User: The target is a META domain-containing protein from Micromonospora: MLEPPVVTDEARRALTPAVALPATLVPAGQRQPVGRWVPASGHKAAYVEFTADGEWHGSDGCNDESGRWIAAAGGTLLACARPITLAVCAESVPIGQWVTTTRRAGLDGEVLVLLDAQGDETGRLSPTN

The starting antibody Fv, numbered sequentially along each chain, is: VH: QVQLQESGPGLVKPSETLSLTCTVSGFSIEYYSNHWVRQAPGKGLEWLGVINTAGSTNYNTPFTSRLTISVDTSKNQFSLKLSSVTAADTAVYYCARRDDTIFDHWGQGTLVTVSS VL: EIVLTQSPDFQSVTPKEKVTITCRASQSVGEFLHWYQQKPDQSPKLLIKHASTLVSGIPSRFSGSGSGTDFTLTINSLEAEDAATYYCQQETKKRITFGQGTKLEIK

A model of the two together, with the target as the first chain:
Amino acid sequence: MLEPPVVTDEARRALTPAVALPATLVPAGQRQPVGRWVPASGHKAAYVEFTADGEWHGSDGCNDESGRWIAAAGGTLLACARPITLAVCAESVPIGQWVTTTRRAGLDGEVLVLLDAQGDETGRLSPTN
Amino acid sequence: QVQLQESGPGLVKPSETLSLTCTVSGFSIEYYSNHWVRQAPGKGLEWLGVINTAGSTNYNTPFTSRLTISVDTSKNQFSLKLSSVTAADTAVYYCARRDDTIFDHWGQGTLVTVSS
Amino acid sequence: EIVLTQSPDFQSVTPKEKVTITCRASQSVGEFLHWYQQKPDQSPKLLIKHASTLVSGIPSRFSGSGSGTDFTLTINSLEAEDAATYYCQQETKKRITFGQGTKLEIK
């Protein structure tokens, strides 16, 4: 007889349905995140790049970060991070935290807006191409 | 260059439906939410509502029963219908584009007068 | 619904003076508070975005400050061309509202 799998708090959060995007945001297409993005606030050192192979990498302006991502209909965006060593800098932007807490992405014009499961914004990104 | 232009009748009779179209050029409405804002003579700006190209809408509370906003992506147009109008609906009507929480481009506005 | 209350409603000002306009939100709007200028018979024009970021092409005599509920638009050394009505605008919880406006006139 098999024991039921242990459901972690992280697994429960990932399976919680995310709030639908508001009408002020156009759901991001599944390939829309592919490319290089910087904080819409204008921080010059921080960035995140999503690649079509399901990898992302970036920097908070201080620490390099990376992980995997997937997208689905309705702007669904999920990402995880690989373990990193931490240095804390006065001018860092927690772009990896924005990305890994995101459940949906939407477009507000040229800005990519990241939202958690509750529909609260985690961050805003401008394209760099 | 980015342009928005309102069009439609300037005079509407009470109890009838006010109908306006915003025609957009210089950008694709595909990536933007599309808004209507009005301004009664001598008064301030009043947000009416929004539509995006996925068909999602949000209308300001006083207008939920009378307002319909629609979009035609193939024509780069979105439209407003406001039913059962009264003199209180006399205003300049603006369409506006939203980018990063701001209204960065506005149409020139069109006055609609509600009168017998 | 978030109410934006501007102060003053109207001000008659002398050129070259410093002008301060306030906008108070009934609930926190973070930094998502924007300022527009509207001259007679024109559509609104964006001046300041996200509380304090000056829009490209807007003269440096304009500045914005604040976060949360209390915001200020400042015109350092008023020019005659600045006679207009000024509006603050916010969006939170998918609701968009404008302040009632502040009209500036030249003495």
């Amino acid at each position: 007889m098999l024991e039921p799998p242990v459901v972690t708090d992280e697994a429960r959060r990932a399976l919680t349905p995310a709030v639908a995007l508001p009408a002020t945001l156009v759901p991001a297409g599944q390939r829309q995140p592919v490319g290089r993005w910087v904080p819409a606030s204008g921080h010059k050192a921080a960035y995140v790049e999503f690649t079509a192979d399901g990898e992302w990498h970036g920097s908070d302006g201080c620490n390099d970060e990376s992980g995997r991502w997937i997208a689905a209909a309705g702007g669904t965006l999920l990402a995880c991070a690989r373990p990193i060593t931490l240095a804390v800098c006065a001018e860092s932007v927690p772009i990896g935290q924005w990305v890994t807490t995101t459940r949906r992405a939407g477009l507000d014009g040229e800005v990519l807006v990241l939202l958690d499961a509750q529909g609260d914004e985690t961050g805003r990104l401008s394209p760099t191409n | 260059q980015v342009q928005l232009q309102e069009s439609g009748p300037g005079l509407v009779k009470p109890s009838e439906t006010l109908s306006l179209t915003c025609t957009v050029s210089g950008f694709s409405i595909e990536y933007y939410s599309n808004h209507w804002v009005r301004q009664a003579p001598g008064k301030g700006l009043e947000w009416l509502g929004v539509i995006n190209t996925a068909g999602s809408t949000n209308y300001n509370t006083p207008f939920t029963s009378r307002l319909t906003i629609s979009v035609d992506t193939s024509k780069n147009q979105f439209s407003l219908k406001l039913s059962s109008v009264t003199a209180a609906d006399t205003a300049v009507y603006y369409c506006a584009r939203r980018d990063d929480t701001i209204f960065d481009h506005w149409g020139q506005g069109t006055l609609v007068t509600v009168s017998s | 619904e978030i109410v934006l209350t501007q102060s003053p409603d109207f001000q008659s000002v002398t050129p070259k003076e410093k002008v301060t306009i306030t906008c108070r939100a009934s609930q926190s709007v973070g930094e998502f508070l924007h300022w527009y200028q509207q001259k007679p018979d024109q559509s609104p024009k964006l001046l300041i975005k996200h509380a304090s970021t000056l829009v490209s092409g807007i003269p440096s005599r304009f500045s914005g400050s604040g976060s949360g509920t209390d915001f200020t638009l400042t015109i350092n050394s008023l020019e005659a061309e600045d006679a207009a009505t000024y509006y603050c605008q916010q969006e939170t919880k998918k609701r968009i509202t404008f302040g009632q406006g502040t009209k500036l006139e030249i003495k």

All structures and binding outcomes here come from computation rather than measurement.

Does heavy R98N give this binder better predicted affinity than the starting design has?

Expert: No, far poorer predicted affinity. Heavy Arg98, in CDR-H3, lies against target Thr24 and forms a salt bridge with target Asp108, although it also sits near the positive charge of target Arg124. With asparagine there, no reliable bound structure emerges, so the cause can only be inferred. A short polar side chain may fill the space beside Thr24 poorly. The starting design remains the template.

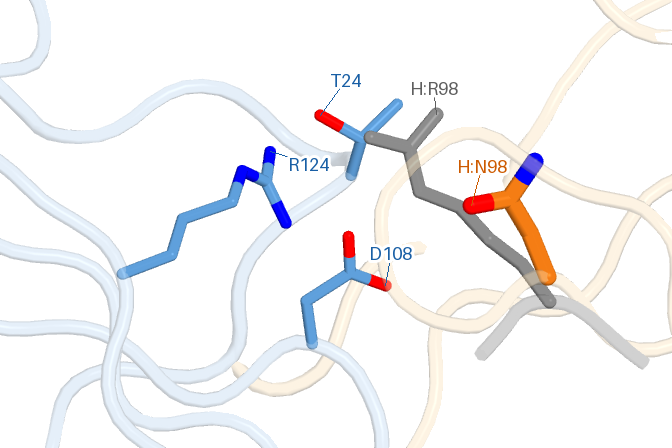
Heavy R98N is overlaid on the template's pose, with the old side chain in gray, the new one in orange, and target Thr24, Asp108 and Arg124 in blue. Throughout, dashed lines are the polar contacts of just the one model drawn; the text follows the consensus of the predictions, so the two can differ.

User: Would heavy D100S be a gain or a loss for binding?

Expert: A large predicted loss. Heavy Asp100, also in CDR-H3, hydrogen-bonds through its backbone to target Asp108, rests against target Val111 and forms a salt bridge with target Arg124. The serine variant cannot be placed on the target with confidence. Serine could in principle keep the backbone bonds, and it removes a negative charge near Asp108, but losing the pairing with Arg124 plausibly outweighs that relief.

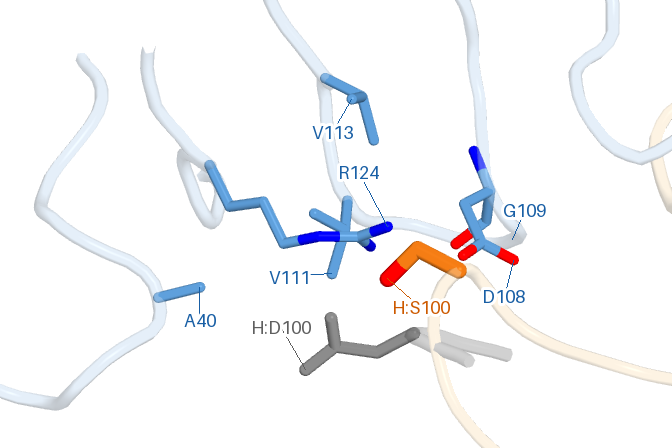
Heavy D100S is overlaid on the template's pose, with target residues including Asp108, Val111 and Arg124.

User: What is the expected outcome of heavy Y32L relative to the template?

Expert: Binding is likely to be severely impaired. Heavy Tyr32, in CDR-H1, lies against target Gly109, whereas the leucine variant has no dependable binding mode. Glycine leaves its backbone exposed, and a flat aromatic ring probably covers that surface better than a branched aliphatic side chain does.

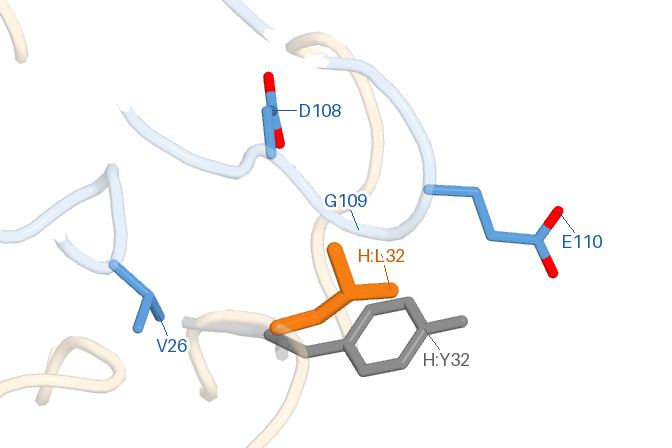
Heavy Y32L is set on the template's pose beside target Val26, Asp108, Gly109 and Glu110.

User: Would heavy D99N count as an affinity-maturing change?

Expert: Yes, it is predicted to mature affinity. Heavy Asp99, in CDR-H3, hydrogen-bonds to the backbone of target Glu110. Asparagine keeps that bond and also packs against Glu110. The two side chains are nearly the same size, so the likely advantage is that a neutral amide settles more easily beside an acidic stretch containing target Asp108 and Glu110. This variant becomes the template.

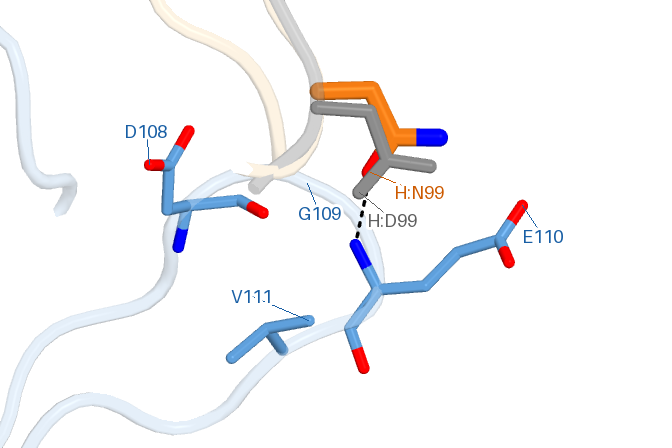
Heavy D99N is shown with target Asp108, Gly109, Glu110 and Val111.

User: Does heavy D100N give better affinity than this new template has?

Expert: No, the computed affinity is far poorer. Heavy Asp100 still pairs with target Arg124 in the template, and with asparagine the complex is no longer confidently predicted. Because asparagine keeps roughly the same shape, this points to the negative charge as the important feature. The same substitution thus has opposite effects at heavy positions 99 and 100, presumably because only the latter has a positive partner on the target.

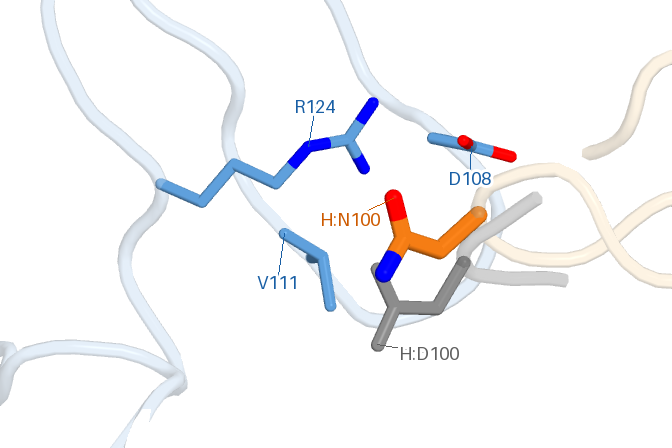
Heavy D100N is overlaid on the template's pose near target Asp108, Val111 and Arg124.

User: Would heavy D100G be a gain or a loss?

Expert: A loss in modelled binding, and a large one. Glycine has no side chain to reach target Arg124 or lean on target Val111, and the variant finds no convincing placement. The added flexibility may also unsettle the stretch of CDR-H3 backbone that bonds to target Asp108.

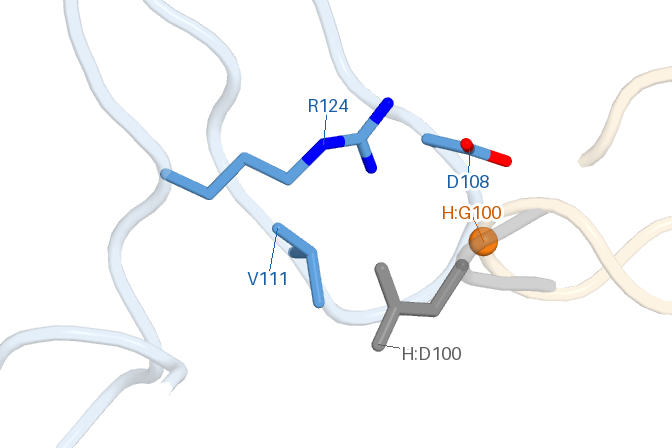
Heavy D100G is set on the template's pose with target Asp108, Val111 and Arg124.

User: How is heavy R98S expected to compare with the template?

Expert: Binding is likely to be much weaker. The template's heavy Arg98 contacts target Thr24 and pairs with target Asp108, while the serine variant gives no trustworthy complex. Like asparagine at this position, serine is small and polar, which fits the idea that the site needs more hydrocarbon bulk.

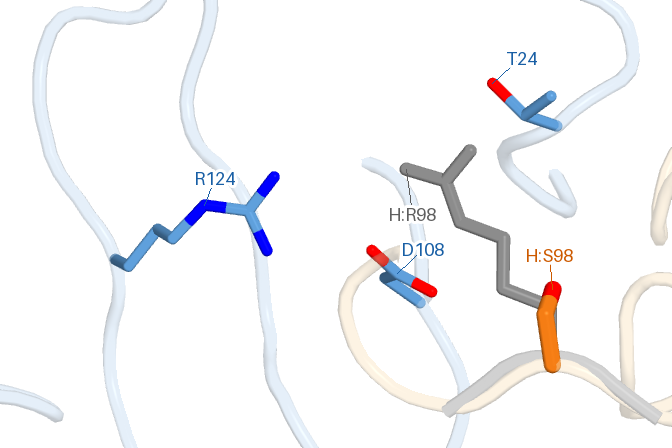
Heavy R98S is overlaid on the template's pose beside target Thr24, Asp108 and Arg124.

User: Would heavy V50M + N52F + T57V mature affinity?

Expert: No, it sharply erodes predicted affinity. All three positions are in CDR-H2. In the template, heavy Val50 sits against target Ala23, heavy Asn52 hydrogen-bonds to the backbone of target Ala23 and Leu25, and heavy Thr57 only grazes Ala23. The variant's binding geometry is uncertain. A phenyl ring cannot replace the amide's hydrogen bonds, and two larger side chains may crowd this target loop, but no single change can be blamed.

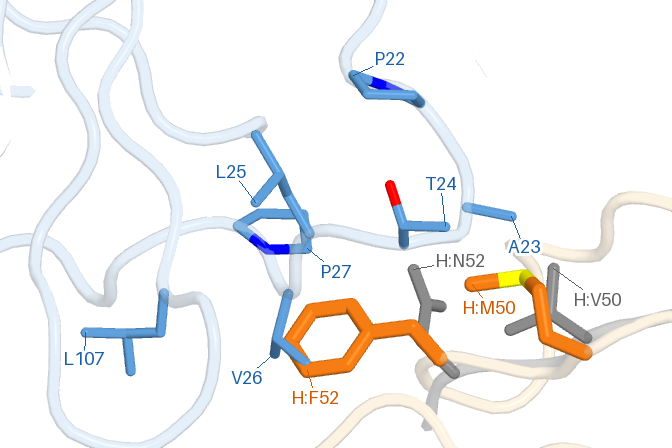
Heavy N52F and V50M are set on the template's pose with target Pro22 through Pro27 and Leu107.

User: Does light K94G give better affinity than the template has?

Expert: Yes, better predicted affinity. Light Lys94, in CDR-L3, rests on target Pro22, while glycine only brushes target Pro22 and Thr24. Packing is gained elsewhere: heavy Val50 now meets target Thr24, and light Phe32 meets target Arg124. Removing the long side chain, or making the loop more flexible, may let both chains seat better. The template now carries heavy D99N and light K94G.

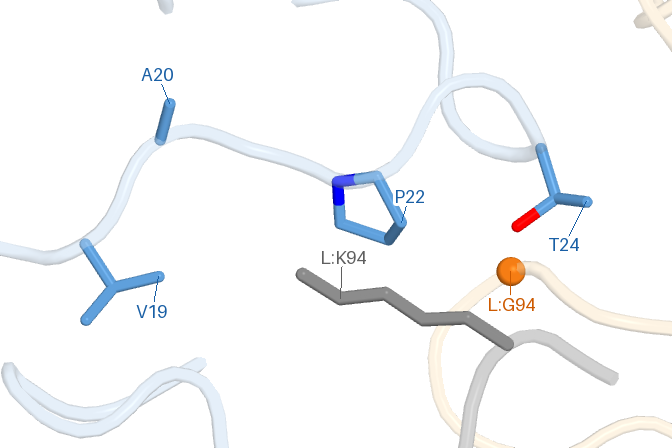
Light K94G is shown with target Val19, Ala20, Pro22 and Thr24.

User: Would heavy T53V + heavy D100T + light G94A be a gain or a loss?

Expert: A large loss is predicted. Heavy Thr53, in CDR-H2, has only marginal contact with target Val26, as light Gly94 does with target Pro22 and Thr24. Heavy Asp100, by contrast, holds the salt bridge to target Arg124. There is no reliable structure for the variant. Losing that charge is the likeliest cause, given the single changes at heavy position 100, though the other two changes may contribute.

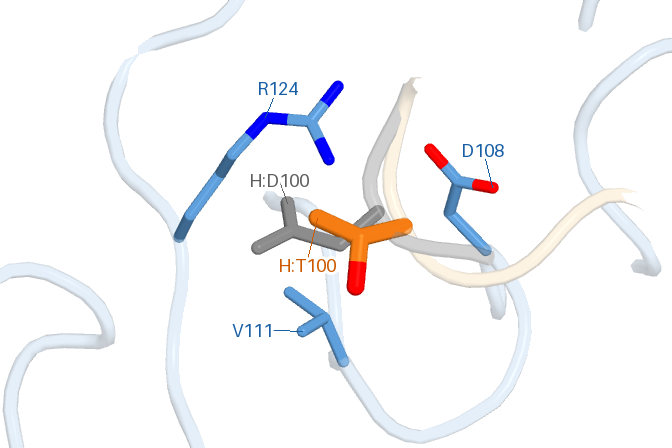
Heavy D100T is overlaid on the template's pose near target Asp108, Val111 and Arg124.

User: What is expected of heavy R98S on the current template?

Expert: Binding is again likely to be badly impaired. Heavy Arg98 has the same contacts with target Thr24 and Asp108 as before, and serine again leaves the binder without a well-defined position. The benefit of light Gly94 does not appear to compensate for a small polar residue here.

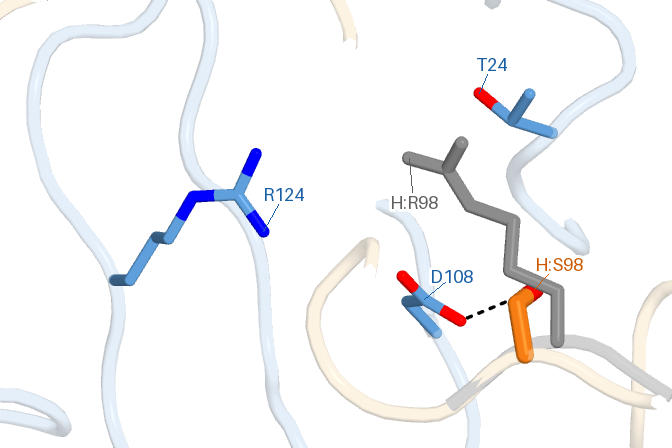
Heavy R98S is shown with target Thr24, Asp108 and Arg124.

User: Would heavy Y32N + N52M + N99L be considered affinity-maturing?

Expert: No, computed affinity falls steeply. The changes touch all three heavy CDRs, replacing the Tyr32 ring on target Gly109, the Asn52 amide bonded to the backbone of target Ala23 and Leu25, and the Asn99 that bonds to and packs against target Glu110. No clear bound arrangement is predicted. Methionine and leucine probably suit exposed backbone less well than amides do, but their effects cannot be separated from the loss of the ring.

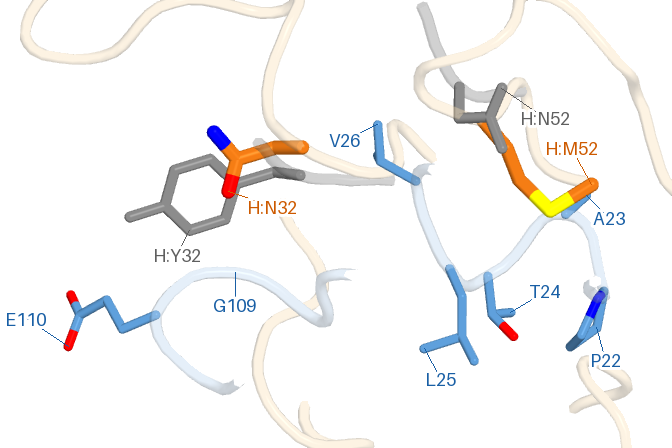
Heavy N52M and Y32N are set on the template's pose with target Pro22 through Val26, Gly109 and Glu110.

User: Does heavy T57N improve on the template's affinity?

Expert: No, predicted affinity is about equal. Heavy Thr57 just skims target Ala23, and asparagine does the same. This CDR-H2 position seems too peripheral for an exchange of small polar residues to matter. The template keeps threonine.

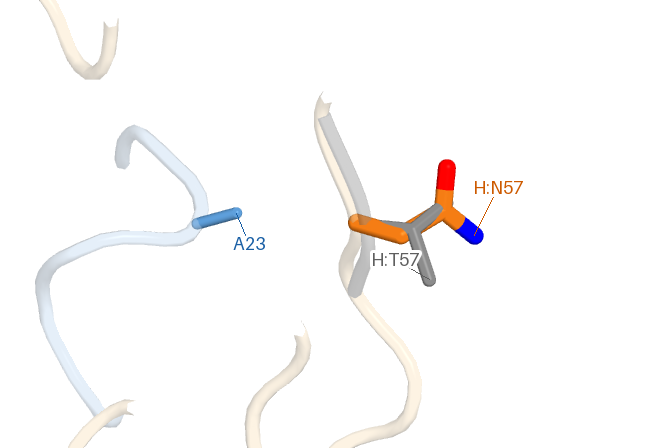
Heavy T57N is shown beside target Ala23.

User: Would heavy E30L + Y32I + R98A be a gain or a loss?

Expert: A large loss in predicted binding. Heavy Glu30, in CDR-H1, hardly reaches target Val26, but heavy Tyr32 covers target Gly109 and heavy Arg98 engages target Thr24 and Asp108. The variant cannot be positioned reliably. Removing the ring at heavy position 32 and shrinking heavy position 98 both resemble earlier unfavorable changes, so either or both could be responsible.

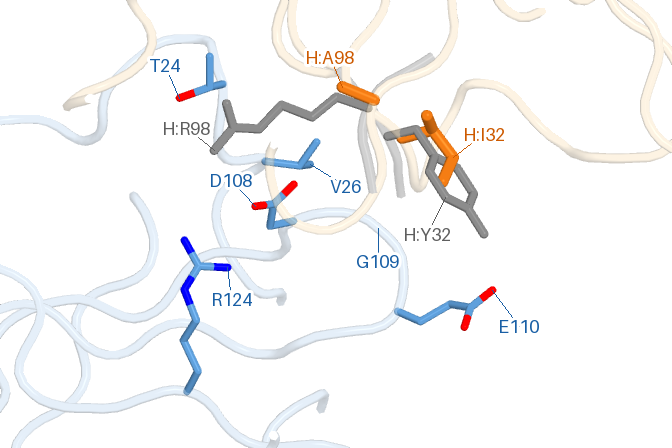
Heavy R98A and Y32I are overlaid on the template's pose, with target residues including Thr24, Asp108, Gly109 and Arg124.

User: What is the expected outcome of heavy Y31N + N34M + R98L relative to the template?

Expert: Binding is predicted to improve. In CDR-H1, heavy Asn31 keeps both of the tyrosine's contacts, packing against target Leu107 and bonding backbone to backbone with target Gly109. Heavy position 34 has no consistent target contact as either asparagine or methionine. Heavy Leu98 stays against target Thr24, giving up both the salt bridge with target Asp108 and the like-charge encounter with target Arg124.

Elsewhere, light Glu91 gains packing on target Thr24 but comes near the negative charge of target Glu121. Heavy Val50 loses its packing on target Thr24, and heavy Ala54 loses its packing on target Pro27.

These mixed shifts do not clearly explain the gain. Leucine may supply the bulk that asparagine, serine and alanine lack while avoiding arginine's repulsion, but none of the three changes is tested alone. The salt bridge from heavy position 98 is at least dispensable in this combination. All three changes enter the template.

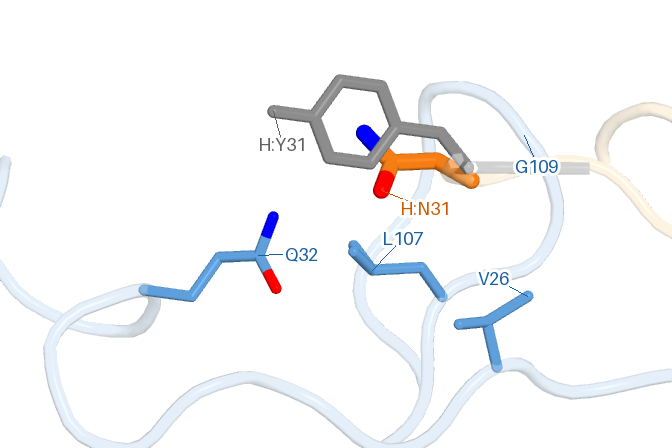
Heavy Y31N is shown with target Val26, Gln32, Leu107 and Gly109.

User: Which design is best overall?

Expert: That last variant, whose predicted binding is far better than the starting design's and whose interface is modelled with confidence. It carries heavy Y31N + N34M + R98L + D99N and light K94G: VH: QVQLQESGPGLVKPSETLSLTCTVSGFSIENYSMHWVRQAPGKGLEWLGVINTAGSTNYNTPFTSRLTISVDTSKNQFSLKLSSVTAADTAVYYCARLNDTIFDHWGQGTLVTVSS VL: EIVLTQSPDFQSVTPKEKVTITCRASQSVGEFLHWYQQKPDQSPKLLIKHASTLVSGIPSRFSGSGSGTDFTLTINSLEAEDAATYYCQQETKGRITFGQGTKLEIK

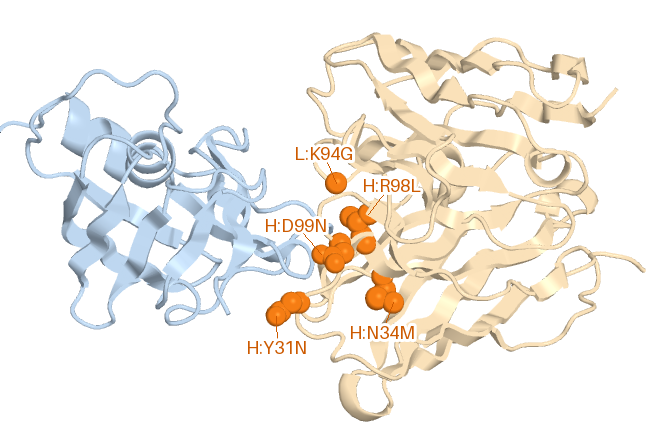
The whole final complex is shown with the target in pale blue, the binder in pale orange and the side chains that differ from the start as orange spheres.

User: What does this target want from a binder?

Expert: The predictions favor a binder that holds two patches. On the first, target Leu107 to Val111 together with Arg124, they favor aspartate at heavy 100 for the salt bridge, neutral asparagine over aspartate at heavy 99, and a tyrosine ring at heavy 32 over target Gly109. Heavy positions 31, 100 and 101 add hydrogen bonds through their backbones.

On the second, target Pro22 to Val26, they favor a side chain with substantial hydrocarbon at heavy 98, leucine in the best design, against target Thr24, and glycine over lysine at light 94. Heavy Asn52 bonds to this loop's backbone, though it is only ever changed alongside other residues.

Other modelled contacts are not tested individually. Heavy Ser33 and light Glu91 meet target Thr24, heavy Val50 and Ser56 meet target Ala23, light Phe32 lies on target Arg124, and light Lys93 pairs with target Asp120.

The predictions argue against removing the charge at heavy 100, placing small or short polar residues at heavy 98, giving up the ring at heavy 32 and, less certainly, putting a bulky hydrophobic residue at heavy 52.